The target was small, acid-soluble spore protein I from Bacillus anthracis: MSFNLRGAVLANVSGNTQDQLQETIVDAIQSGEEKMLPGLGVLFEVIWKNADENEKHEMLETLEQGLKK

The starting design was a minibinder of 94 residues: SLRARAREYAREAERELVKRVSGLSERDRENIRAIFEAAGEGVETGEEESGKRRAKARLKRLPSRIRFHLIAFVAPDENPEHALINEFLEDVLQ

Predicted starting complex, target first:
């Protein structure tokens, strides 16, 4: 009934190297499929929760600049 | 029947996944095919536990990027034919 998306994504990437994570992220983005977006959201949630204030600021600056097009 | 339509959906879902994922090796394609065949056959025949064991074995051989696509397939879907296959896959993925 209720699929634990967070759990499935986290289990799938547990122990992955940066190269494996990059491959997964880039592939999901390049697929263009909207179904991939919730999974990417789970990954961003992990990044955000583990980032310090400076890292969050840098991410927001990059996002803000990306949105100015 | 609902179960026969679910098996047909499993074949359609397999084709869609293989079509959208780039860089699939022949071994990746075979593992993907085996997962969806186990799901469709298991649901149609009622032998889901045997099918899940076979699917889990194949799933462990896939790269994380491919499993990430599969996780997207089990996202919420209101179609009851899809639900039978998605529930099977949810158990396999967890």
């Amino acid at each position: 009934m209720s699929f634990n998306l967070r759990g499935a994504v986290l289990a799938n990437v547990s122990g992955n190297t940066q190269d494996q994570l990059q491959e997964t992220i880039v592939d999901a983005i390049q697929s263009g499929e909207e179904k991939m977006l919730p999974g990417l959201g789970v990954l961003f949630e992990v990044i955000w929760k583990n980032a310090d204030e400076n890292e969050k600021h840098e991410m927001l600056e990059t996002l803000e600049q990306g949105l100015k097009k | 029947s609902l179960r026969a339509r679910a098996r047909e959906y499993a074949r359609e879902a397999e084709r869609e996944l293989v079509k959208r994922v780039s860089g699939l090796s022949e071994r990746d394609r075979e593992n993907i095919r085996a997962i969806f065949e186990a799901a469709g056959e298991g649901v149609e025949t009622g032998e889901e536990e045997s099918g899940k064991r076979r699917a889990k074995a194949r799933l462990k051989r896939l790269p994380s990027r491919i499993r990430f696509h599969l996780i997207a397939f089990v996202a919420p879907d209101e179609n009851p034919e899809h639900a039978l296959i998605n529930e099977f896959l949810e158990d396999v993925l967890q």

All structures and binding effects described here were computed, and experiments might show something different.

The site combined a nonpolar helical surface, including target Val9, Ala28 and Met36, with an acidic border formed by target Glu23, Asp27 and Glu33. The binder's fourth helix lay across it, placing Phe68, Ile71 and Ala72 against the nonpolar surface and Arg65 and His69 toward the acids. Its fifth helix met target Phe3, on a loop near the target's amino terminus. Each step edited the best design so far, called the parent. Residues below belong to the binder unless marked as the target's.

The first step concerned Ser22 to Lys, and predicted binding held about level. The serine sat in a loop and only grazed target Asp27. A lysine might have paired with that acid, but it found no lasting partner, and the starting design remained the parent.

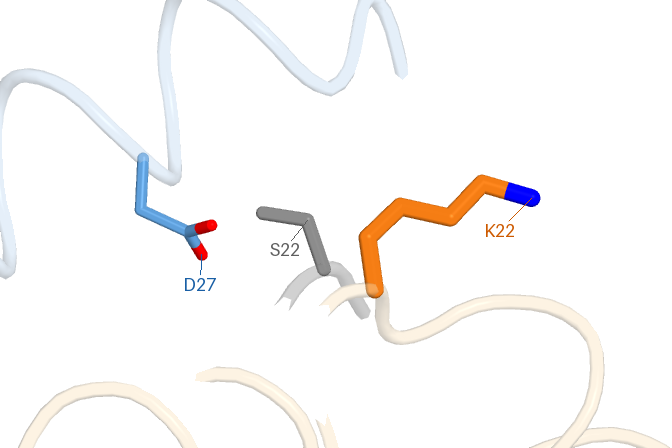
Ser22 to Lys near target Asp27, with the old side chain in gray, the new one in orange and the target's residues in blue. Here and below, any dashes link polar atoms that lie close in one sampled model; the text counts only contacts that most of the models share.

The joint effect of Ser22 to Pro, Lys60 to Arg and Glu81 to Lys was predicted engagement comparable to the parent's. Proline brushed target Asp27 as serine had, while positions 60 and 81, in the third and fifth helices, made no stable contact before or after. New packing elsewhere, including Pro76 against target Lys35, brought no net advantage, and the edits were dropped.

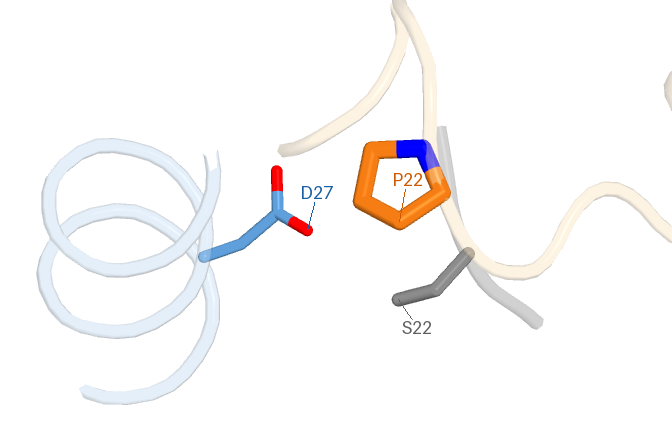
Ser22 to Pro beside target Asp27.

By the model's reckoning, the Ala72 to Ser variant was a slightly stronger binder than the parent. Alanine had rested against target Lys35 and Met36, whereas serine kept only the methionine. The hydroxyl made no hydrogen bond to the target, so the benefit may have been indirect: Ala75 now met target Phe3, and Glu90 and Gln94 formed hydrogen bonds to target Asn4. This variant became the parent.

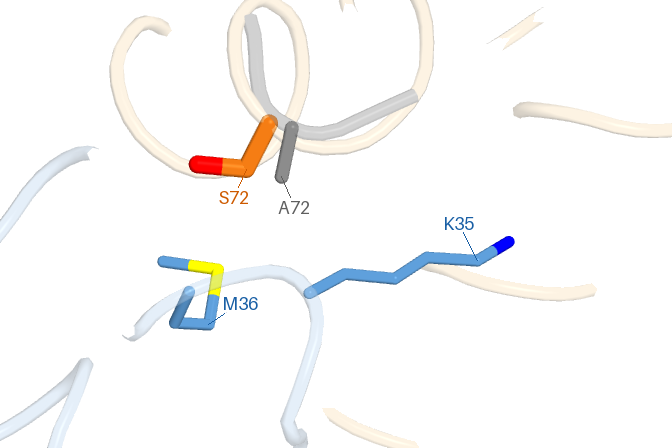
Ala72 to Ser with target Lys35 and Met36.

Next came Glu16 to Arg, Phe68 to Val and Ala75 to Tyr, under which modelled binding held. The first edit removed a negative charge in the first helix from the vicinity of target Glu33. The small valine kept only target Met36 from the broad patch that Phe68 had covered, while Tyr75 reached beyond target Phe3 to target Leu5 and Pro38. Gains and losses may have cancelled, and none of the edits was kept.

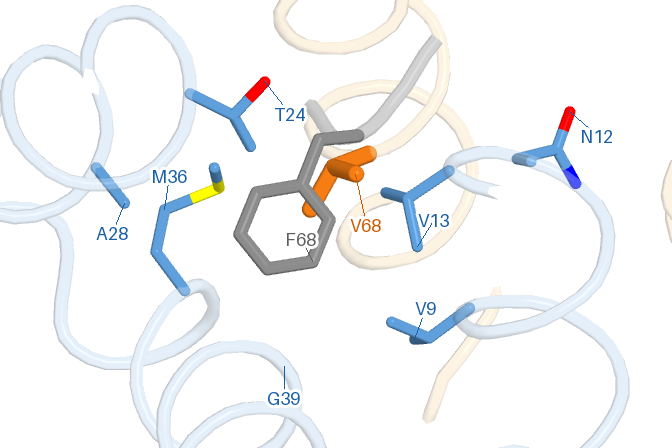
Phe68 to Val among target Val9, Asn12, Val13, Thr24, Ala28, Met36 and Gly39.

The effect of Ala75 to Leu on predicted engagement was a large reduction. Alanine had packed against target Phe3 from the fourth helix, but the leucine variant could not be placed reliably on the target, leaving no contacts to explain the loss. Bulk alone seemed an insufficient reason, since tyrosine had been tolerated there alongside other edits. Ala75 stayed.

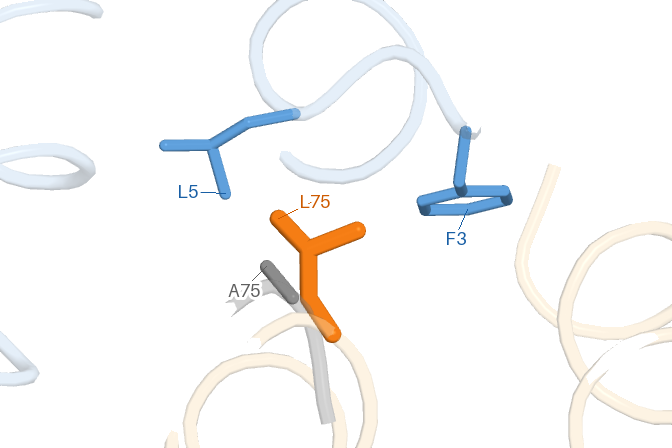
Ala75 to Leu with target Phe3 and Leu5.

The model rated the variant carrying Arg20 to Asn, Val74 to Phe and Leu93 to Val a slightly weaker binder than the parent. In the first helix, Asn20 still touched target Glu33 but, being neutral, could not keep arginine's salt bridge. Positions 74 and 93 remained against target Phe3, and the hydrogen bonds to target Asn4 disappeared. Either polar loss could have contributed, and the set was discarded.

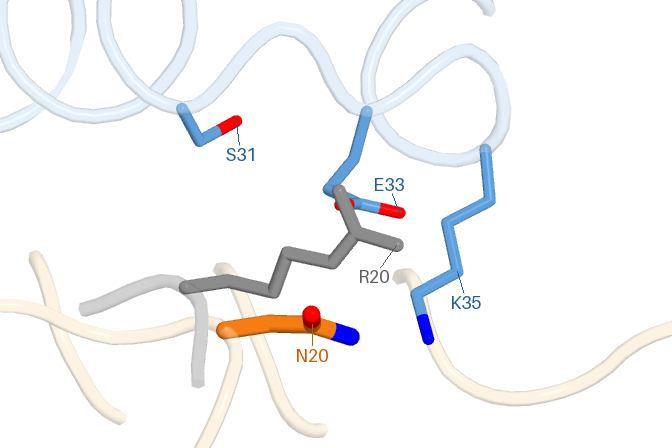
Arg20 to Asn near target Ser31, Glu33 and Lys35.

For Ser72 to Asn, the predicted consequence was that binding worsened. Serine had lain against target Met36, and no trustworthy arrangement of the complex emerged with asparagine. Since both alanine and serine had fitted, this part of the fourth helix may have approached the target too closely for a larger side chain. The parent kept its serine.

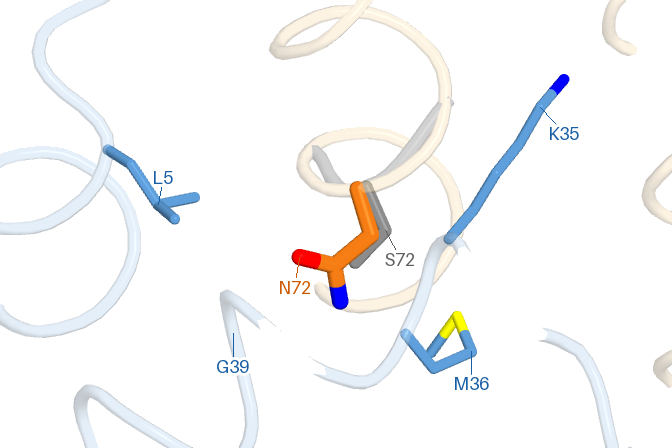
Ser72 to Asn with target Leu5, Lys35, Met36 and Gly39.

Ser50 to Gly left computed engagement comparable to the parent's. This position in the third helix had no persistent contact with the target in either form. Glycine generally destabilizes helices, but no binding penalty was predicted here, and an added hydrogen bond from Ser64 to target Asn12 brought no evident gain. The edit was not retained.

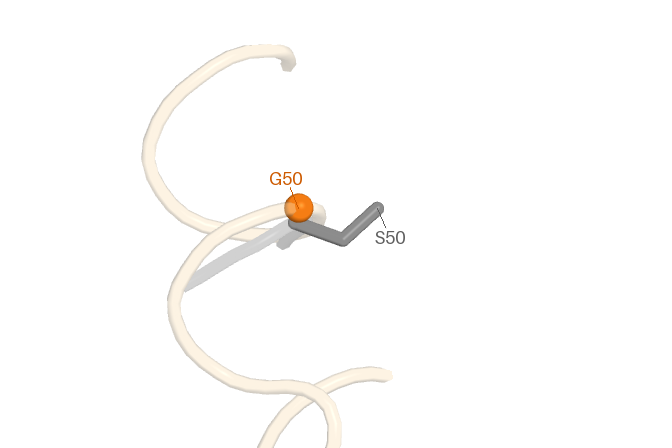
Ser50 to Gly, with no target residue close enough to be drawn.

As the model judged it, the variant with His69 to Arg and Ala75 to Glu bound about as well as the parent. Arginine replaced histidine's hydrogen bond to target Asp27 with salt bridges to target Asp27 and Glu33, while Glu75 left target Phe3 to pair with target Lys35. The charges were complementary, but the cost of stripping water from them, or lost packing such as that of Val74 on target Phe3, may have offset the benefit. The parent was unchanged.

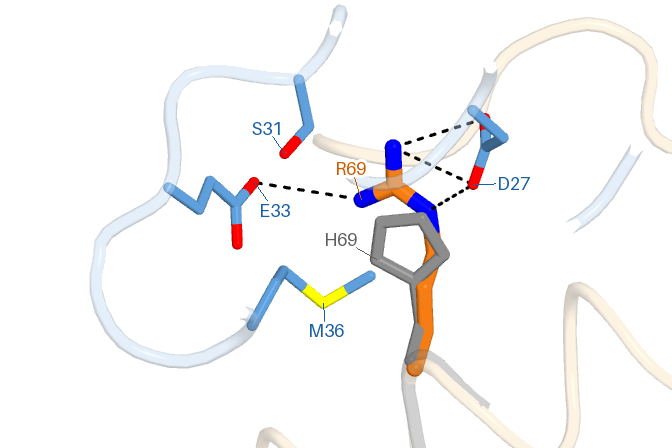
His69 to Arg with target Asp27, Ser31, Glu33 and Met36.

The following step concerned Gln94 to Ser, and predicted binding held. The binder's terminal glutamine had packed against target Asn4 and formed a hydrogen bond with it, whereas the shorter serine merely skimmed target Asn4, Gly7, Ala8 and Ala11. That bond therefore appeared dispensable, as bonds at a flexible chain end often are. Gln94 remained.

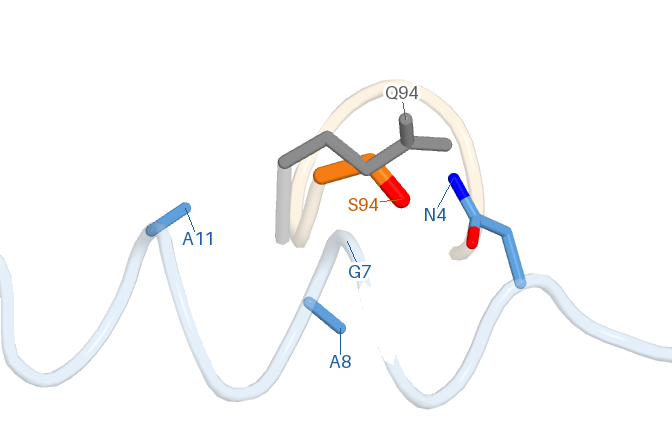
Gln94 to Ser near target Asn4, Gly7, Ala8 and Ala11.

The effect of Ser22 to Pro on its own was modelled engagement much like the parent's. Proline again made only glancing contact with target Asp27, although nearby His69 gained a hydrogen bond to target Glu33 and Arg65 lost some packing. With serine, lysine and proline faring alike, this loop position seemed to matter little, and the edit was set aside.

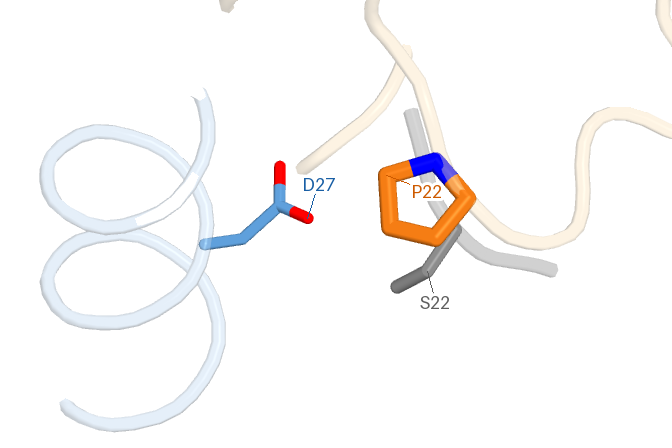
Ser22 to Pro shown with target Asp27.

By the model's reckoning, the variant combining Phe68 to Leu and Glu90 to Phe was a stronger binder than the parent. Leucine kept target Val9, Thr24 and Met36 while giving up target Ala28, Gly39 and Leu40. In the fifth helix, Phe90 packed on target Phe3 and Asn4 as glutamate had, without its charge or its hydrogen bond. The backbone of Leu93 also gained a hydrogen bond to target Asn12. A smaller footprint at position 68 evidently sufficed, although neither edit could be credited alone. Both passed into the new parent.

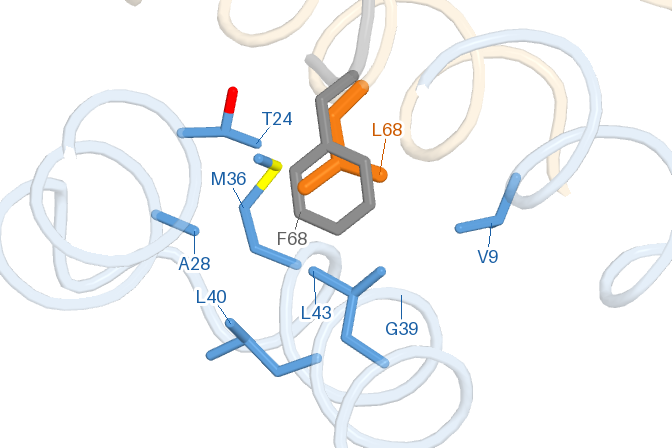
Phe68 to Leu among target Val9, Thr24, Ala28, Met36, Gly39, Leu40 and Leu43.

Then came Arg67 to Lys, His69 to Arg and Pro76 to Tyr, all in the fourth helix, and predicted binding improved slightly. Lys67 stayed against target Asn12 but lost arginine's hydrogen bond, and Arg69 again bridged target Asp27 and Glu33. Where proline had touched target Phe3, Tyr76 lay on target Lys35 and Pro38, and Ser72 now bonded to the backbone of that lysine. Replacing proline may also have eased the helix, but the contributions were not separated. All three edits were carried forward.

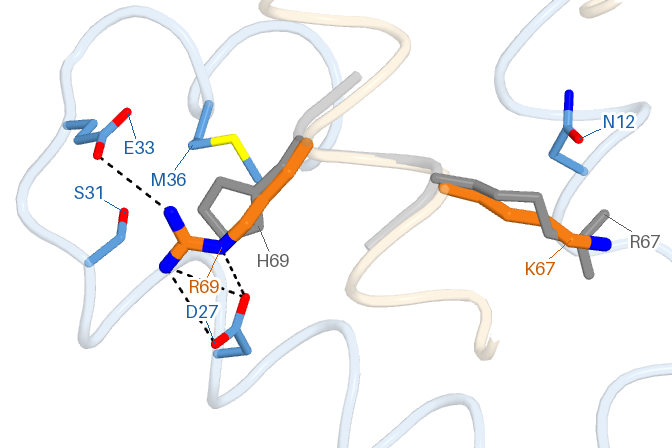
His69 to Arg and Arg67 to Lys with target Asn12, Asp27, Ser31, Glu33 and Met36.

Together, Leu59 to Asn, Lys67 to Leu and Gln94 to His greatly reduced computed engagement. Position 59 lost a faint contact with target Asn12, Leu67 still packed on that residue, and His94 added a hydrogen bond to target Asn4. These modest changes hardly explained so large a fall. Elsewhere, however, Arg65 lost its salt bridge to target Glu23 and Leu68 left target Val9. A polar residue at 59 might have unsettled the third helix, though this was not isolated. The parent was retained.

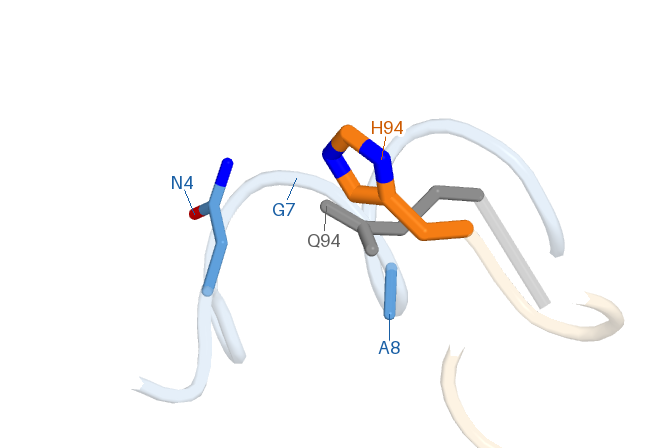
Gln94 to His near target Asn4, Gly7 and Ala8.

The model rated the variant with Glu87 to Tyr and Asp91 to Ile a weaker binder than the parent. Both acids lay in the fifth helix, Glu87 against target Met1 and Asp91 just within its reach. Neither replacement held a contact with the target, and Leu68 again parted from target Val9. The added nonpolar surface apparently found nothing to cover, and both acids were kept.

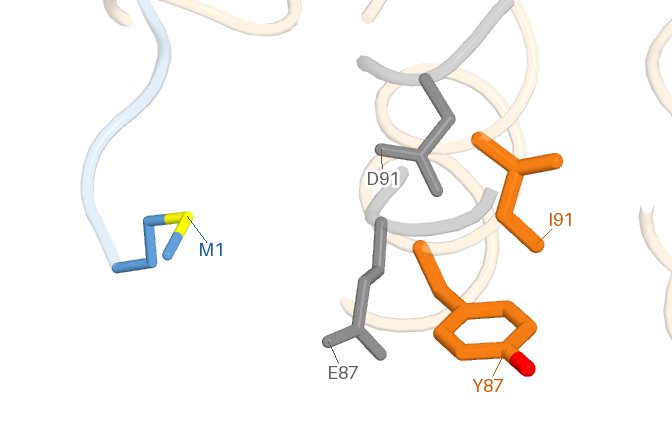
Glu87 to Tyr and Asp91 to Ile with target Met1.

For Leu93 to Ile, the modelled consequence was that binding worsened. Isoleucine packed on target Phe3, but the backbone hydrogen bond from this position to target Asn12 was gone, and both Leu68 and Ile71 lost target Val9. Branching next to the backbone may have shifted the end of the fifth helix. Valine, which branches likewise, had appeared here in a set predicted to be slightly weaker. Leu93 stayed.

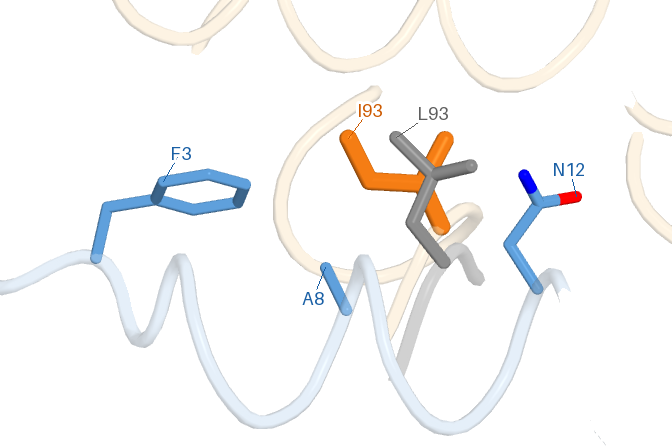
Leu93 to Ile with target Phe3, Ala8 and Asn12.

The effect of Phe90 to Lys on predicted engagement was an improvement over the parent. Phenylalanine had by now been lying against target Met1 and Phe3, and lysine kept only the latter, presumably through its hydrocarbon stem. It formed no salt bridge with the target, so the gain may have come from better seating of the fourth helix, where Val74 met target Phe3 and Tyr76 reached target Leu5. Position 90 thus needed no aromatic ring, and this variant became the parent.

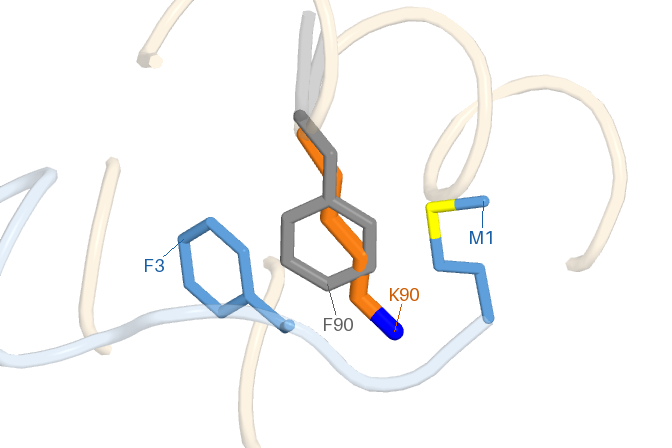
Phe90 to Lys with target Met1 and Phe3.

By the model's reckoning, the variant with Glu16 to Lys and Phe88 to Leu was about as good a binder as the parent. Neither position, in the first and fifth helices respectively, held a contact with the target before or after, which was consistent with the lack of effect. The edits were not adopted.

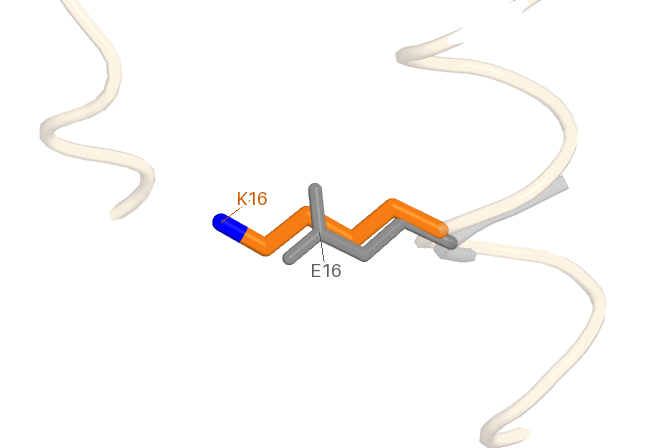
Glu16 to Lys, with no target residue near enough to be shown.

The best design overall was the one produced by Phe90 to Lys: SLRARAREYAREAERELVKRVSGLSERDRENIRAIFEAAGEGVETGEEESGKRRAKARLKRLPSRIKLRLISFVAYDENPEHALINEFLKDVLQ

It differed from the start by Arg67 to Lys, Phe68 to Leu, His69 to Arg, Ala72 to Ser, Pro76 to Tyr and, by way of phenylalanine, Glu90 to Lys. It was predicted to bind far better than the starting design, with moderate confidence in the modelled interface.

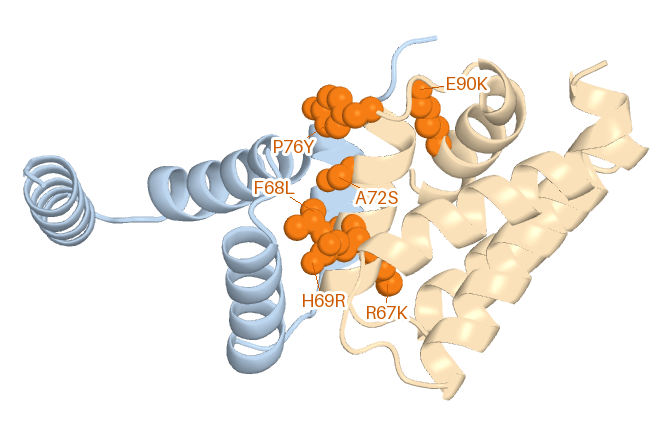
The whole final complex, with the target in pale blue, the binder in pale orange and the side chains that differ from the start as orange spheres.

The predictions favored an interface carried by the binder's fourth helix. At its centre, aliphatic Leu68 covered target Val9, Thr24 and Met36, with Ile71 beside it on target Phe3, Ala8, Val9 and Asn12. Positive side chains at 65 and 69 answered the acidic border, a small serine at 72 bonded to the backbone of target Lys35, and a tyrosine at 76 spread over target Leu5, Lys35 and Pro38. Val74, Ala75 and Lys90 gathered around target Phe3, while the backbone of Leu93 held target Asn12. Of the retained edits, only those giving Ser72 and Lys90 were tested singly, so the others were supported only in combination.

The predictions disfavored asparagine at 72, leucine at 75, isoleucine at 93, the pairing of Tyr87 with Ile91, and the combination of Asn59, Leu67 and His94. The last three of these all separated Leu68 from target Val9, which suggested a contact worth preserving, although an earlier set with Val68 had lost it without a net penalty. Edits at outlying positions such as 22 and 50 offered little, and additional salt bridges or hydrogen bonds did not by themselves ensure stronger predicted binding.